The target is an HTH arsR-type domain-containing protein from Bacteria candidate phyla.

Target sequence: MKCTQKSDLESISNILTIVSQPNRLQIICLLNKGELCVCKITDALDLKQNLISHHLNLLKNIGLLNTRREGKNIFYSLDKATYKIFQKNIKNIFSL

Starting minibinder sequence: GSSEEIIEMFKMFVRDTLNQFIYNGKLKKIKSKKDVEKVAKEFEKQLREFYKNFRENSDSENKEEDDKLFDKLLKIAMKIAMKIFEKLAKQ

Structure prediction before any mutation:
């Protein structure tokens, strides 16, 4: 199996850089169980909501998260296609 | 305290903004003094947008003091960023 192409490596490196922050890893871990609103993520991590919101916006902007609005509440979920492609590429790079 | 929280938040915003500019190729496009000014304005704008969103969700009772500290940190960061961007233009 050959290494991933250069353009894919740059994209993967950017995603890794953004997700390497511990709070962002915890958010991803929580969302593997399903969709959550910001209030539930805040309660689960015991962090200030404005910090959680900043992390969520960055993760959404790189394509890892989707949002769904229900009234005033915003629900976040993992973008399954993006996350699956990322996982596959990491497995190939590290021979997992 | 509150000051420590704002400083740590600001450090995170600077790191996140730099990562975005590296990823988007904006730093590679700096060739002239005019480019430096454009990129610096965009860099400052992004930091202010991060802070605006952070502040809109804040329960802080010392918002004016937080804003003053942010402005001080921003001035320092922009002086450093300008020196870096100017060096890139000379390459």
């Amino acid at each position: 199996m050959k290494c991933t192409q250069k353009s894919d490596l740059e994209s993967i490196s950017n995603i890794l850089t953004i997700v390497s922050q511990p709070n962002r890893l915890q958010i991803i871990c929580l969302l593997n169980k399903g969709e959550l609103c910001v209030c539930k993520i805040t309660d689960a991590l015991d962090l200030k909501q404005n910090l959680i919101s900043h992390h969520l916006n960055l993760l959404k902007n790189i394509g890892l998260l989707n949002t769904r609005r229900e009234g005033k509440n915003i629900f976040y979920s993992l973008d399954k296609a993006t996350y699956k492609i990322f996982q596959k590429n990491i497995k190939n790079i590290f021979s997992l | 305290g509150s000051s420590e929280e704002i400083i740590e938040m600001f450090k995170m915003f600077v790191r996140d903004t730099l990562n975005q500019f590296i990823y988007n190729g904006k730093l590679k496009k700096i060739k002239s003094k005019k480019d430096v000014e454009k990129v610096a304005k965009e860099f400052e704008k992004q930091l202010r947008e991060f802070y605006k969103n952070f502040r809109e969700n804040s329960d802080s009772e010392n918002k004016e003091e937080d804003d003053k500290l942010f402005d001080k940190l921003l001035k320092i960061a922009m002086k450093i960023a300008m020196k870096i961007f100017e060096k890139l233009a000379k390459q």

Every structure and outcome here is computed, from predicted models judged at the binding interface, rather than measured.

What happens when the binder takes Asp16Ser and Tyr23Ser together?

Result: The calculation disfavors the pair. In the template, the best design so far, Asp16 forms a salt bridge with target Arg24, hydrogen-bonds to target His54 and rests against target Leu58, while Tyr23 lies against target Asn14. The new design has no reliable placement. Short, neutral serines probably cannot replace those contacts, though either swap could be responsible.

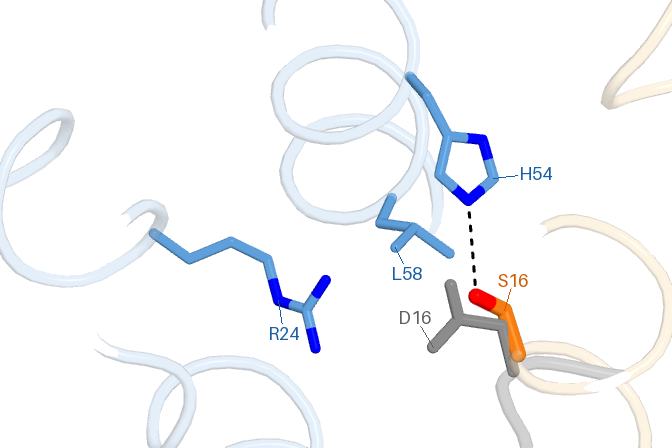
Asp16Ser near target Arg24, His54 and Leu58, with the old side chain gray, the new one orange and target residues blue. The close-ups each come from a single predicted structure, whose polar contacts are dashed; the text goes by what most predictions agree on, which may be fewer bonds.

How do Phe54Tyr and Ser58Asn fare together?

Result: This design is disfavored. Binder Phe54, in the second helix, sits against target Asn50 and Leu51 and makes a backbone hydrogen bond to the former; binder Ser58, in a loop, only grazes that asparagine. The new complex is too uncertain to show which swap matters.

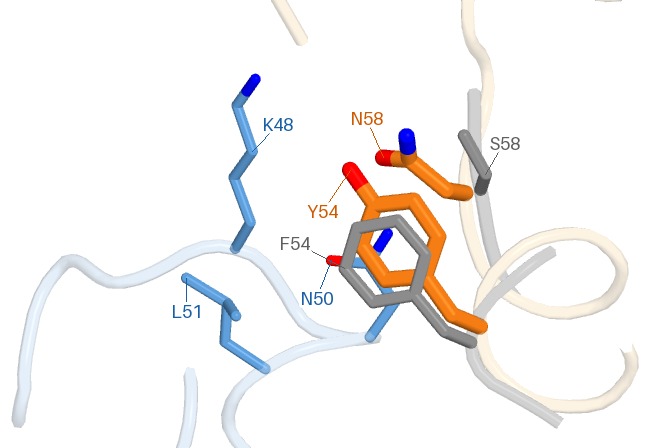
Phe54Tyr and Ser58Asn, laid onto the earlier pose, with target Lys48, Asn50 and Leu51.

What about Phe54Gln alone?

Result: The calculation prefers the template. No dependable pose emerges, but a flexible, polar glutamine is plausibly a poor substitute for a ring against target Leu51.

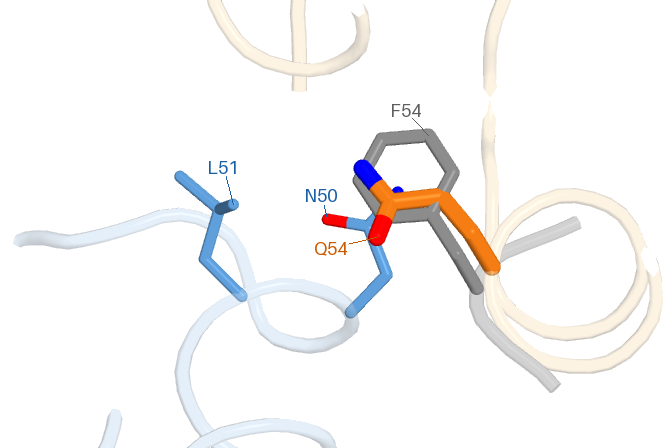
Phe54Gln, laid onto the earlier pose, with target Asn50 and Leu51.

What does Tyr23His do in the binder's first helix?

Result: The calculation is essentially indifferent. Histidine lies against target Asn14 as tyrosine does, so either ring seems to serve here. The template keeps Tyr23.

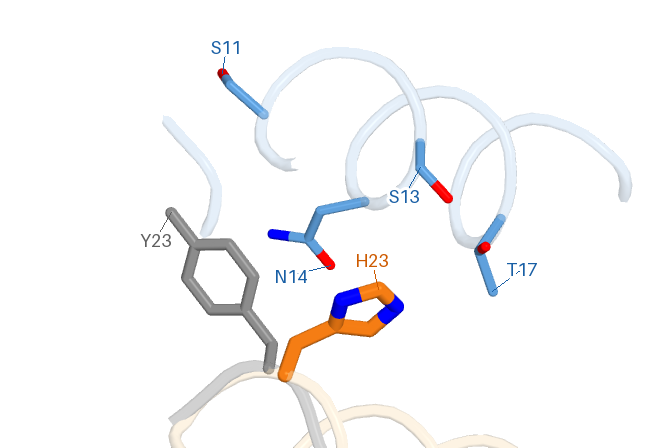
Tyr23His with target Ser11, Ser13, Asn14 and Thr17.

Suppose Gln20Leu is combined with Phe54Tyr?

Result: The pair is strongly favored and becomes the template. Binder Gln20 only brushes target Leu58, whereas leucine lightly reaches target Ile18, Leu58, Asn61 and Ile62, a mostly nonpolar patch that should suit it. Tyr54 keeps the phenylalanine's contacts. Binder Asn19 now meets target Ile18, and Tyr23 lies against target Ile62 and hydrogen-bonds to its backbone, although binder Phe50 leaves target Leu58. Neither swap can be credited alone.

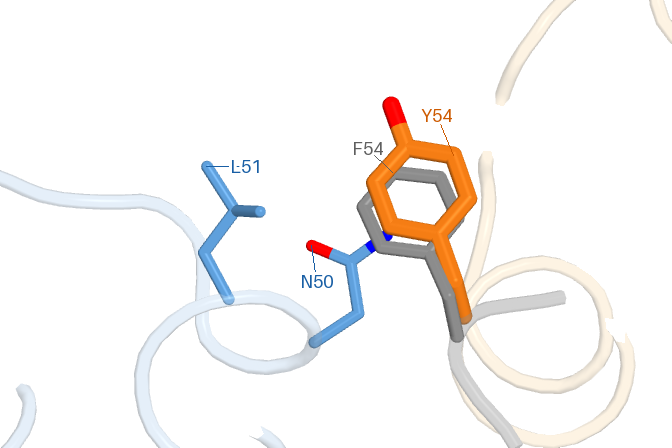
Phe54Tyr with target Asn50 and Leu51.

How does Asp16Leu compare with this template?

Result: It is strongly disfavored, and the binder cannot be placed with confidence. Leucine is close to aspartate in size but can neither pair with target Arg24 nor hydrogen-bond to target His54, suggesting that these polar links anchor the binder.

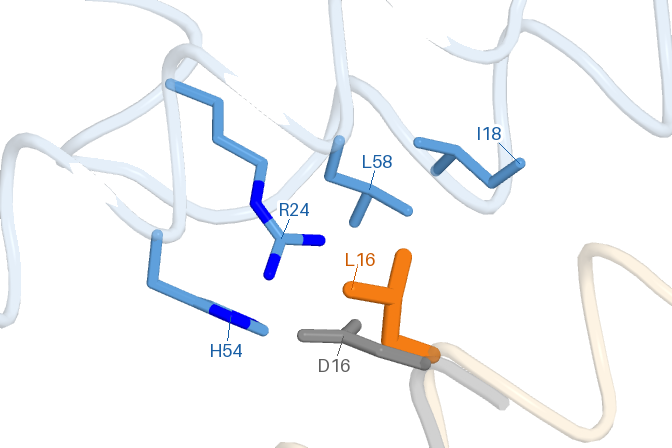
Asp16Leu, laid onto the earlier pose, with target Ile18, Arg24, His54 and Leu58.

What follows from Leu20Ile?

Result: The swap is disfavored. Isoleucine presses more firmly on target Leu58 but loses the light touches on target Ile18, Asn61 and Ile62. Branching nearer the backbone may fit this patch less well.

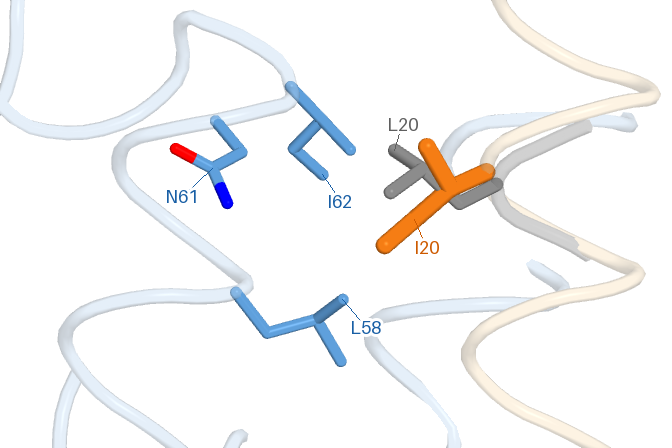
Leu20Ile with target Leu58, Asn61 and Ile62.

And Phe13Met with Leu20Glu?

Result: The calculation disfavors them by a wide margin. Binder Phe13 normally rests on target His54, and the new design has no trustworthy pose. Losing that ring could hurt, as could putting a charge beside target Leu58 and Ile62.

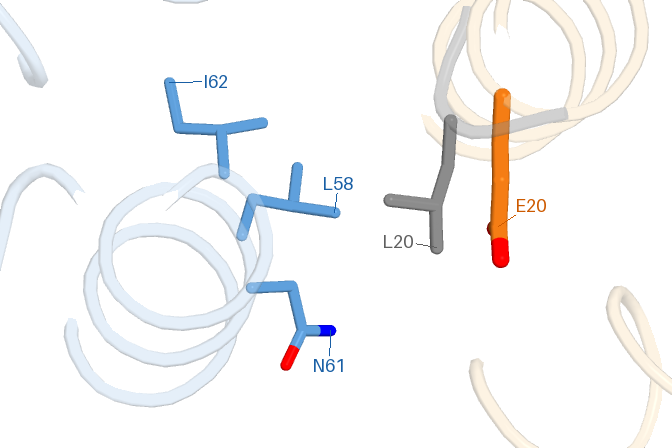
Leu20Glu with target Leu58, Asn61 and Ile62.

Where does Tyr23Glu leave the design?

Result: It is less favored than the template. Glutamate still meets target Asn14 but loses both the packing and the hydrogen bond at target Ile62, which a ring seems better shaped to make.

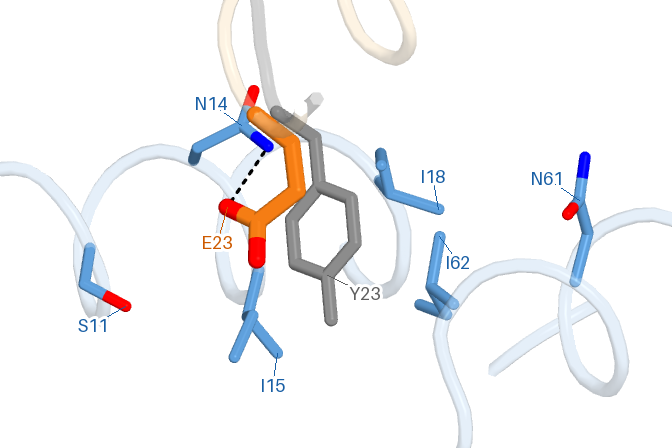
Tyr23Glu with target Ser11, Asn14, Ile15, Ile18, Asn61 and Ile62.

What is the effect of Leu20Val?

Result: Valine is disfavored. It merely skims target Leu58, giving up leucine's other contacts. As with isoleucine, being nonpolar appears insufficient without the right reach.

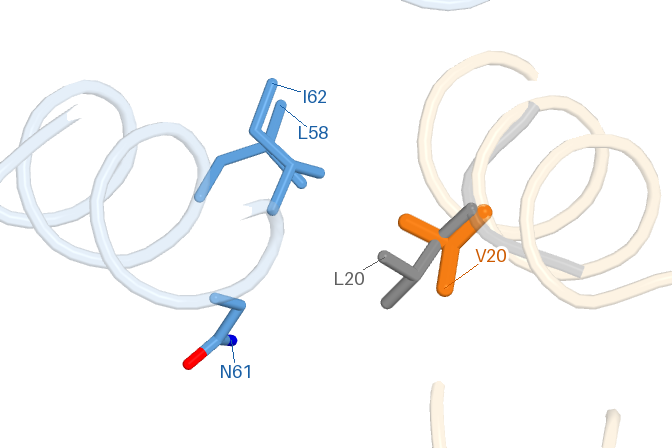
Leu20Val with target Leu58, Asn61 and Ile62.

What does Asn53Val do in the binder's second helix?

Result: The calculation favors it, and Val53 joins the template. The asparagine has no consistent partner, while valine settles against target Ser53. A compact nonpolar group probably adds close contact without burying an unpaired amide.

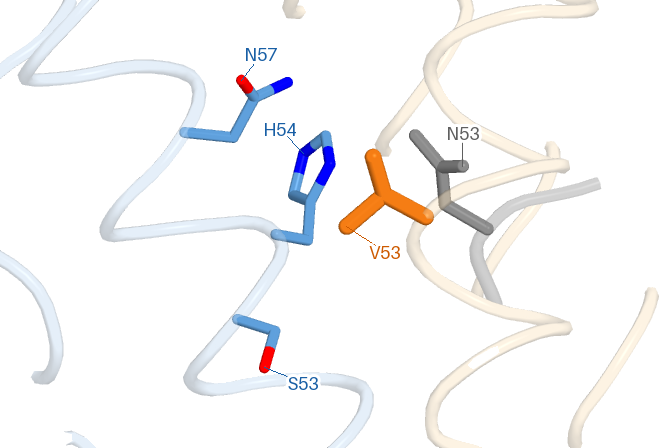
Asn53Val with target Ser53, His54 and Asn57.

What if Phe50Val and Tyr54Gln come together?

Result: They are heavily disfavored. Binder Val50 scarcely reaches target His54, where the phenylalanine rests, and Gln54 keeps target Asn50 but loses target Leu51. Binder Val53 also leaves target Ser53, though Asp16 gains packing against target His54. Removing two rings probably leaves this helix covering too little surface.

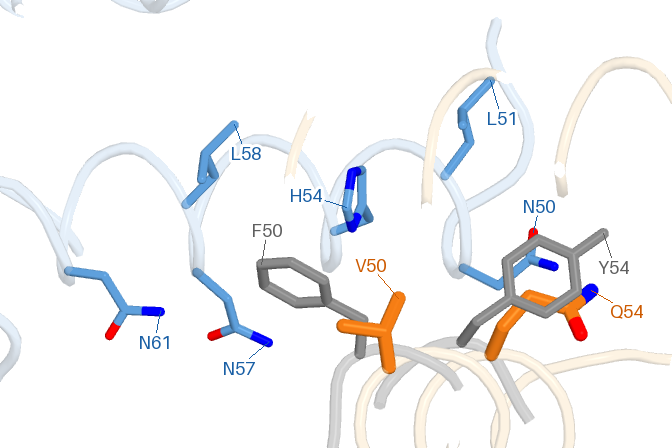
Tyr54Gln and Phe50Val with target Asn50, Leu51, His54, Asn57, Leu58 and Asn61.

How is Phe13Tyr received?

Result: The calculation strongly disfavors it. The ring still lies on target His54. Binder Asp16 gains contact with that histidine and binder Met12 with target Leu51, while Tyr54 loses that leucine. The added hydroxyl may disturb the fit, but the contacts do not explain so large a drop.

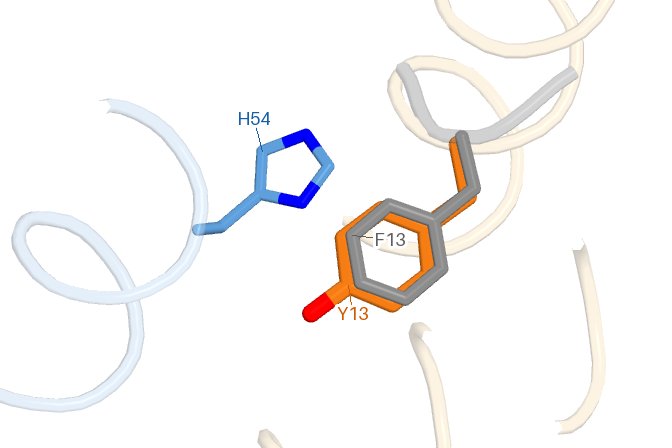
Phe13Tyr with target His54.

What comes of Val53Tyr?

Result: The template is favored over it. Tyrosine keeps target Ser53 and adds target Asn57, so lost contact is not the explanation. The site may simply suit something more compact.

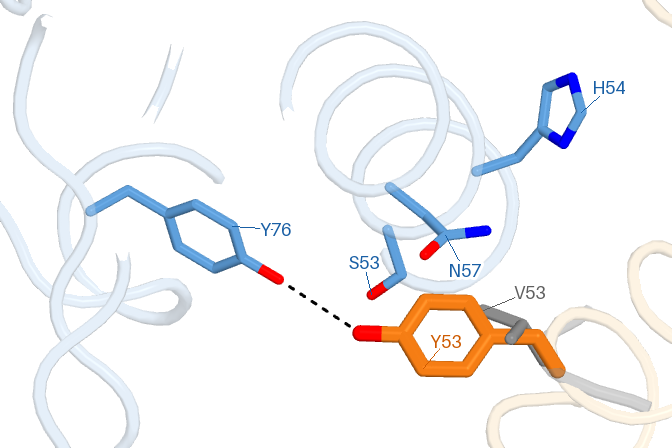
Val53Tyr with target Ser53, His54, Asn57 and Tyr76.

How do Asn19Val and Val53Ser perform as a pair?

Result: The combination is strongly disfavored. Binder Val19 keeps target Ile18 and adds target Thr17, but the binder's new Ser53 has no lasting contact. Elsewhere, binder Met12 meets target His55, and binder Asp59 forms a salt bridge with target Lys48. Losing Val53's contact may outweigh these gains, although the two swaps cannot be separated.

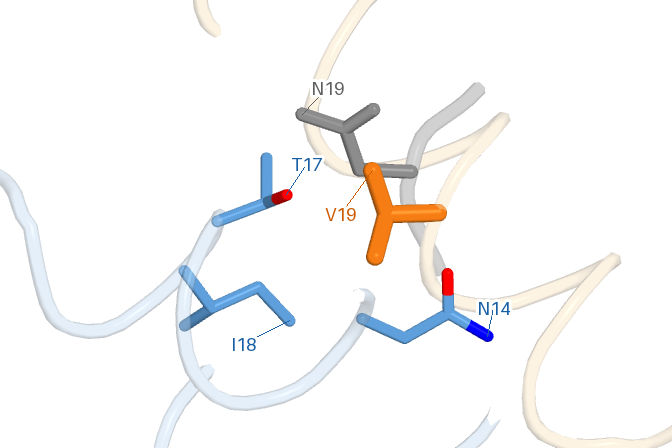
Asn19Val with target Asn14, Thr17 and Ile18.

What does Ile22Ala change?

Result: Alanine is favored by the calculation and is carried into the template. Binder Ile22 hardly touches target Asn14, whereas Ala22 hydrogen-bonds to it through the backbone. Binder Asn57 also gains a backbone-to-backbone hydrogen bond with target Asn50. The smaller side chain may let the helix sit closer.

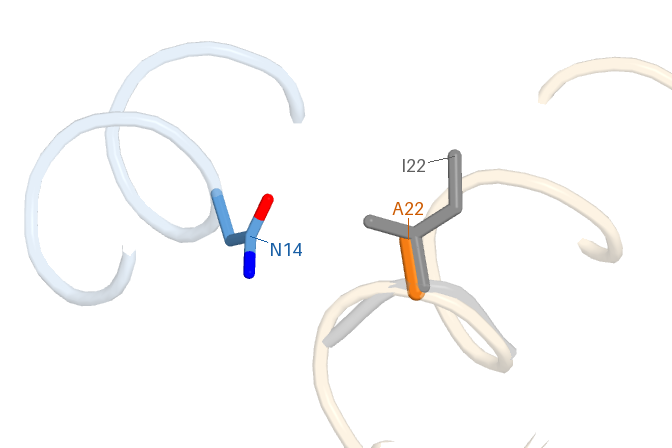
Ile22Ala with target Asn14.

What about Tyr23His now, together with Lys28Arg?

Result: The calculation disfavors this design. Binder His23 retains the tyrosine's contacts with target Ile15 and Ile62, hydrogen bond included, but loses target Asn14. In the binder's loop, Arg28 preserves the lysine's salt bridge to target Glu10. The lost contact may matter, but histidine made no difference on the first template, and arginine's part is unknown.

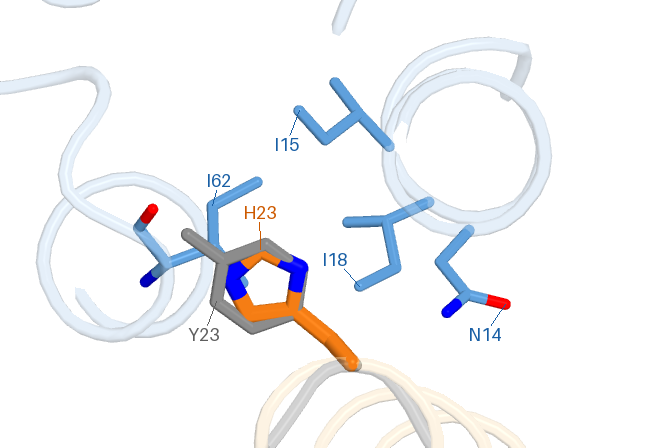
Tyr23His with target Asn14, Ile15, Ile18 and Ile62.

How does the design respond to Asp16Glu?

Result: It is sharply disfavored. Glutamate keeps the salt bridge to target Arg24 and the contact with target Leu58, but only leans on target His54, without a hydrogen bond. Binder Tyr23, Phe50 and Val53 gain contacts, while binder Asn19 loses target Ile18. Charge alone seems insufficient: one extra carbon probably misplaces the carboxylate.

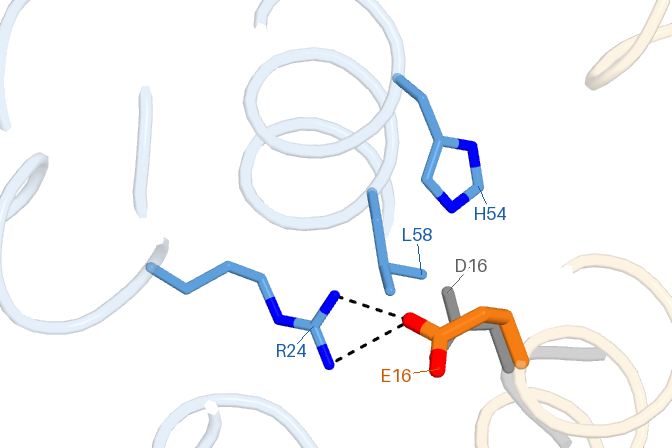
Asp16Glu with target Arg24, His54 and Leu58.

And what does Tyr54Gln do by itself?

Result: The calculation disfavors it by a large margin. Glutamine still touches target Asn50 but loses the tyrosine's hydrogen bond to it and the contact with target Leu51. Binder Asn57 also loses its backbone bond to target Asn50. Like the earlier glutamine designs, this points to a need for a ring here.

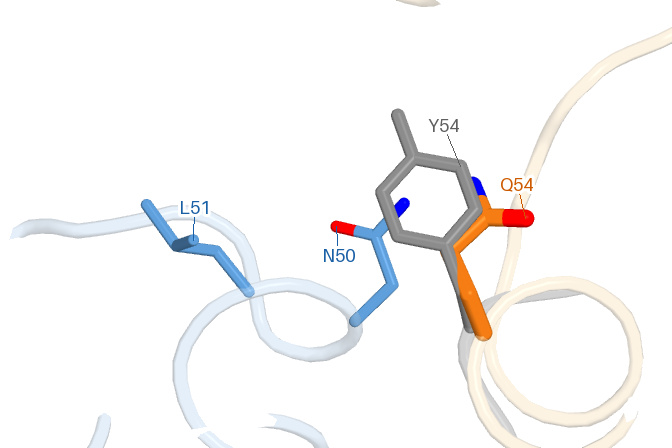
Tyr54Gln with target Asn50 and Leu51.

The best design overall carries Gln20Leu, Ile22Ala, Asn53Val and Phe54Tyr. The calculation favors it far above the start and predicts its interface with confidence.

Final sequence: GSSEEIIEMFKMFVRDTLNLFAYNGKLKKIKSKKDVEKVAKEFEKQLREFYKVYRENSDSENKEEDDKLFDKLLKIAMKIAMKIFEKLAKQ

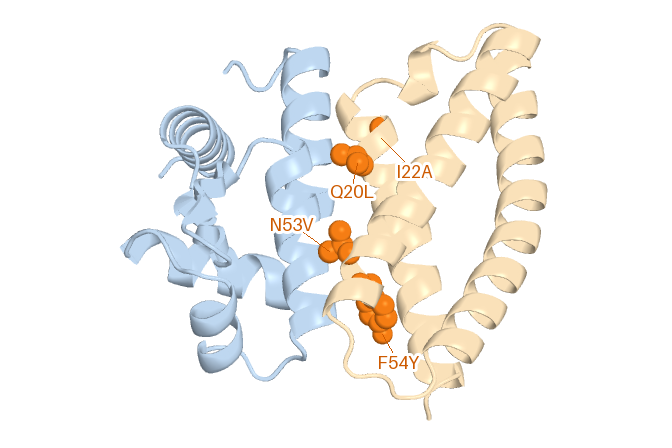
The final complex, with the target pale blue, the binder pale orange and side chains that differ from the start as orange spheres.

What, then, does this target want from a binder? The predictions favor aspartate at binder position 16, linking target Arg24 and His54, with binder Met12, Phe13 and Phe50 gathered around that histidine. Farther along the first helix, they favor leucine at 20 near target Asn61, a small alanine at 22 beside target Asn14, and tyrosine at 23 reaching target Ile15 and Ile62. Binder Asn19 meets target Thr17 and Ile18, and binder Lys28 pairs with target Glu10, though neither is varied alone.

On the second helix, the predictions favor a compact valine at 53 against target Ser53 and an aromatic ring at 54 over target Asn50 and Leu51, with binder Asn57 hydrogen-bonding to target Gln49 and Asn50. They argue against lengthening Asp16 or removing its charge, adding a hydroxyl to Phe13, using isoleucine or valine at 20, and placing glutamate at 23, tyrosine at 53 or glutamine at 54.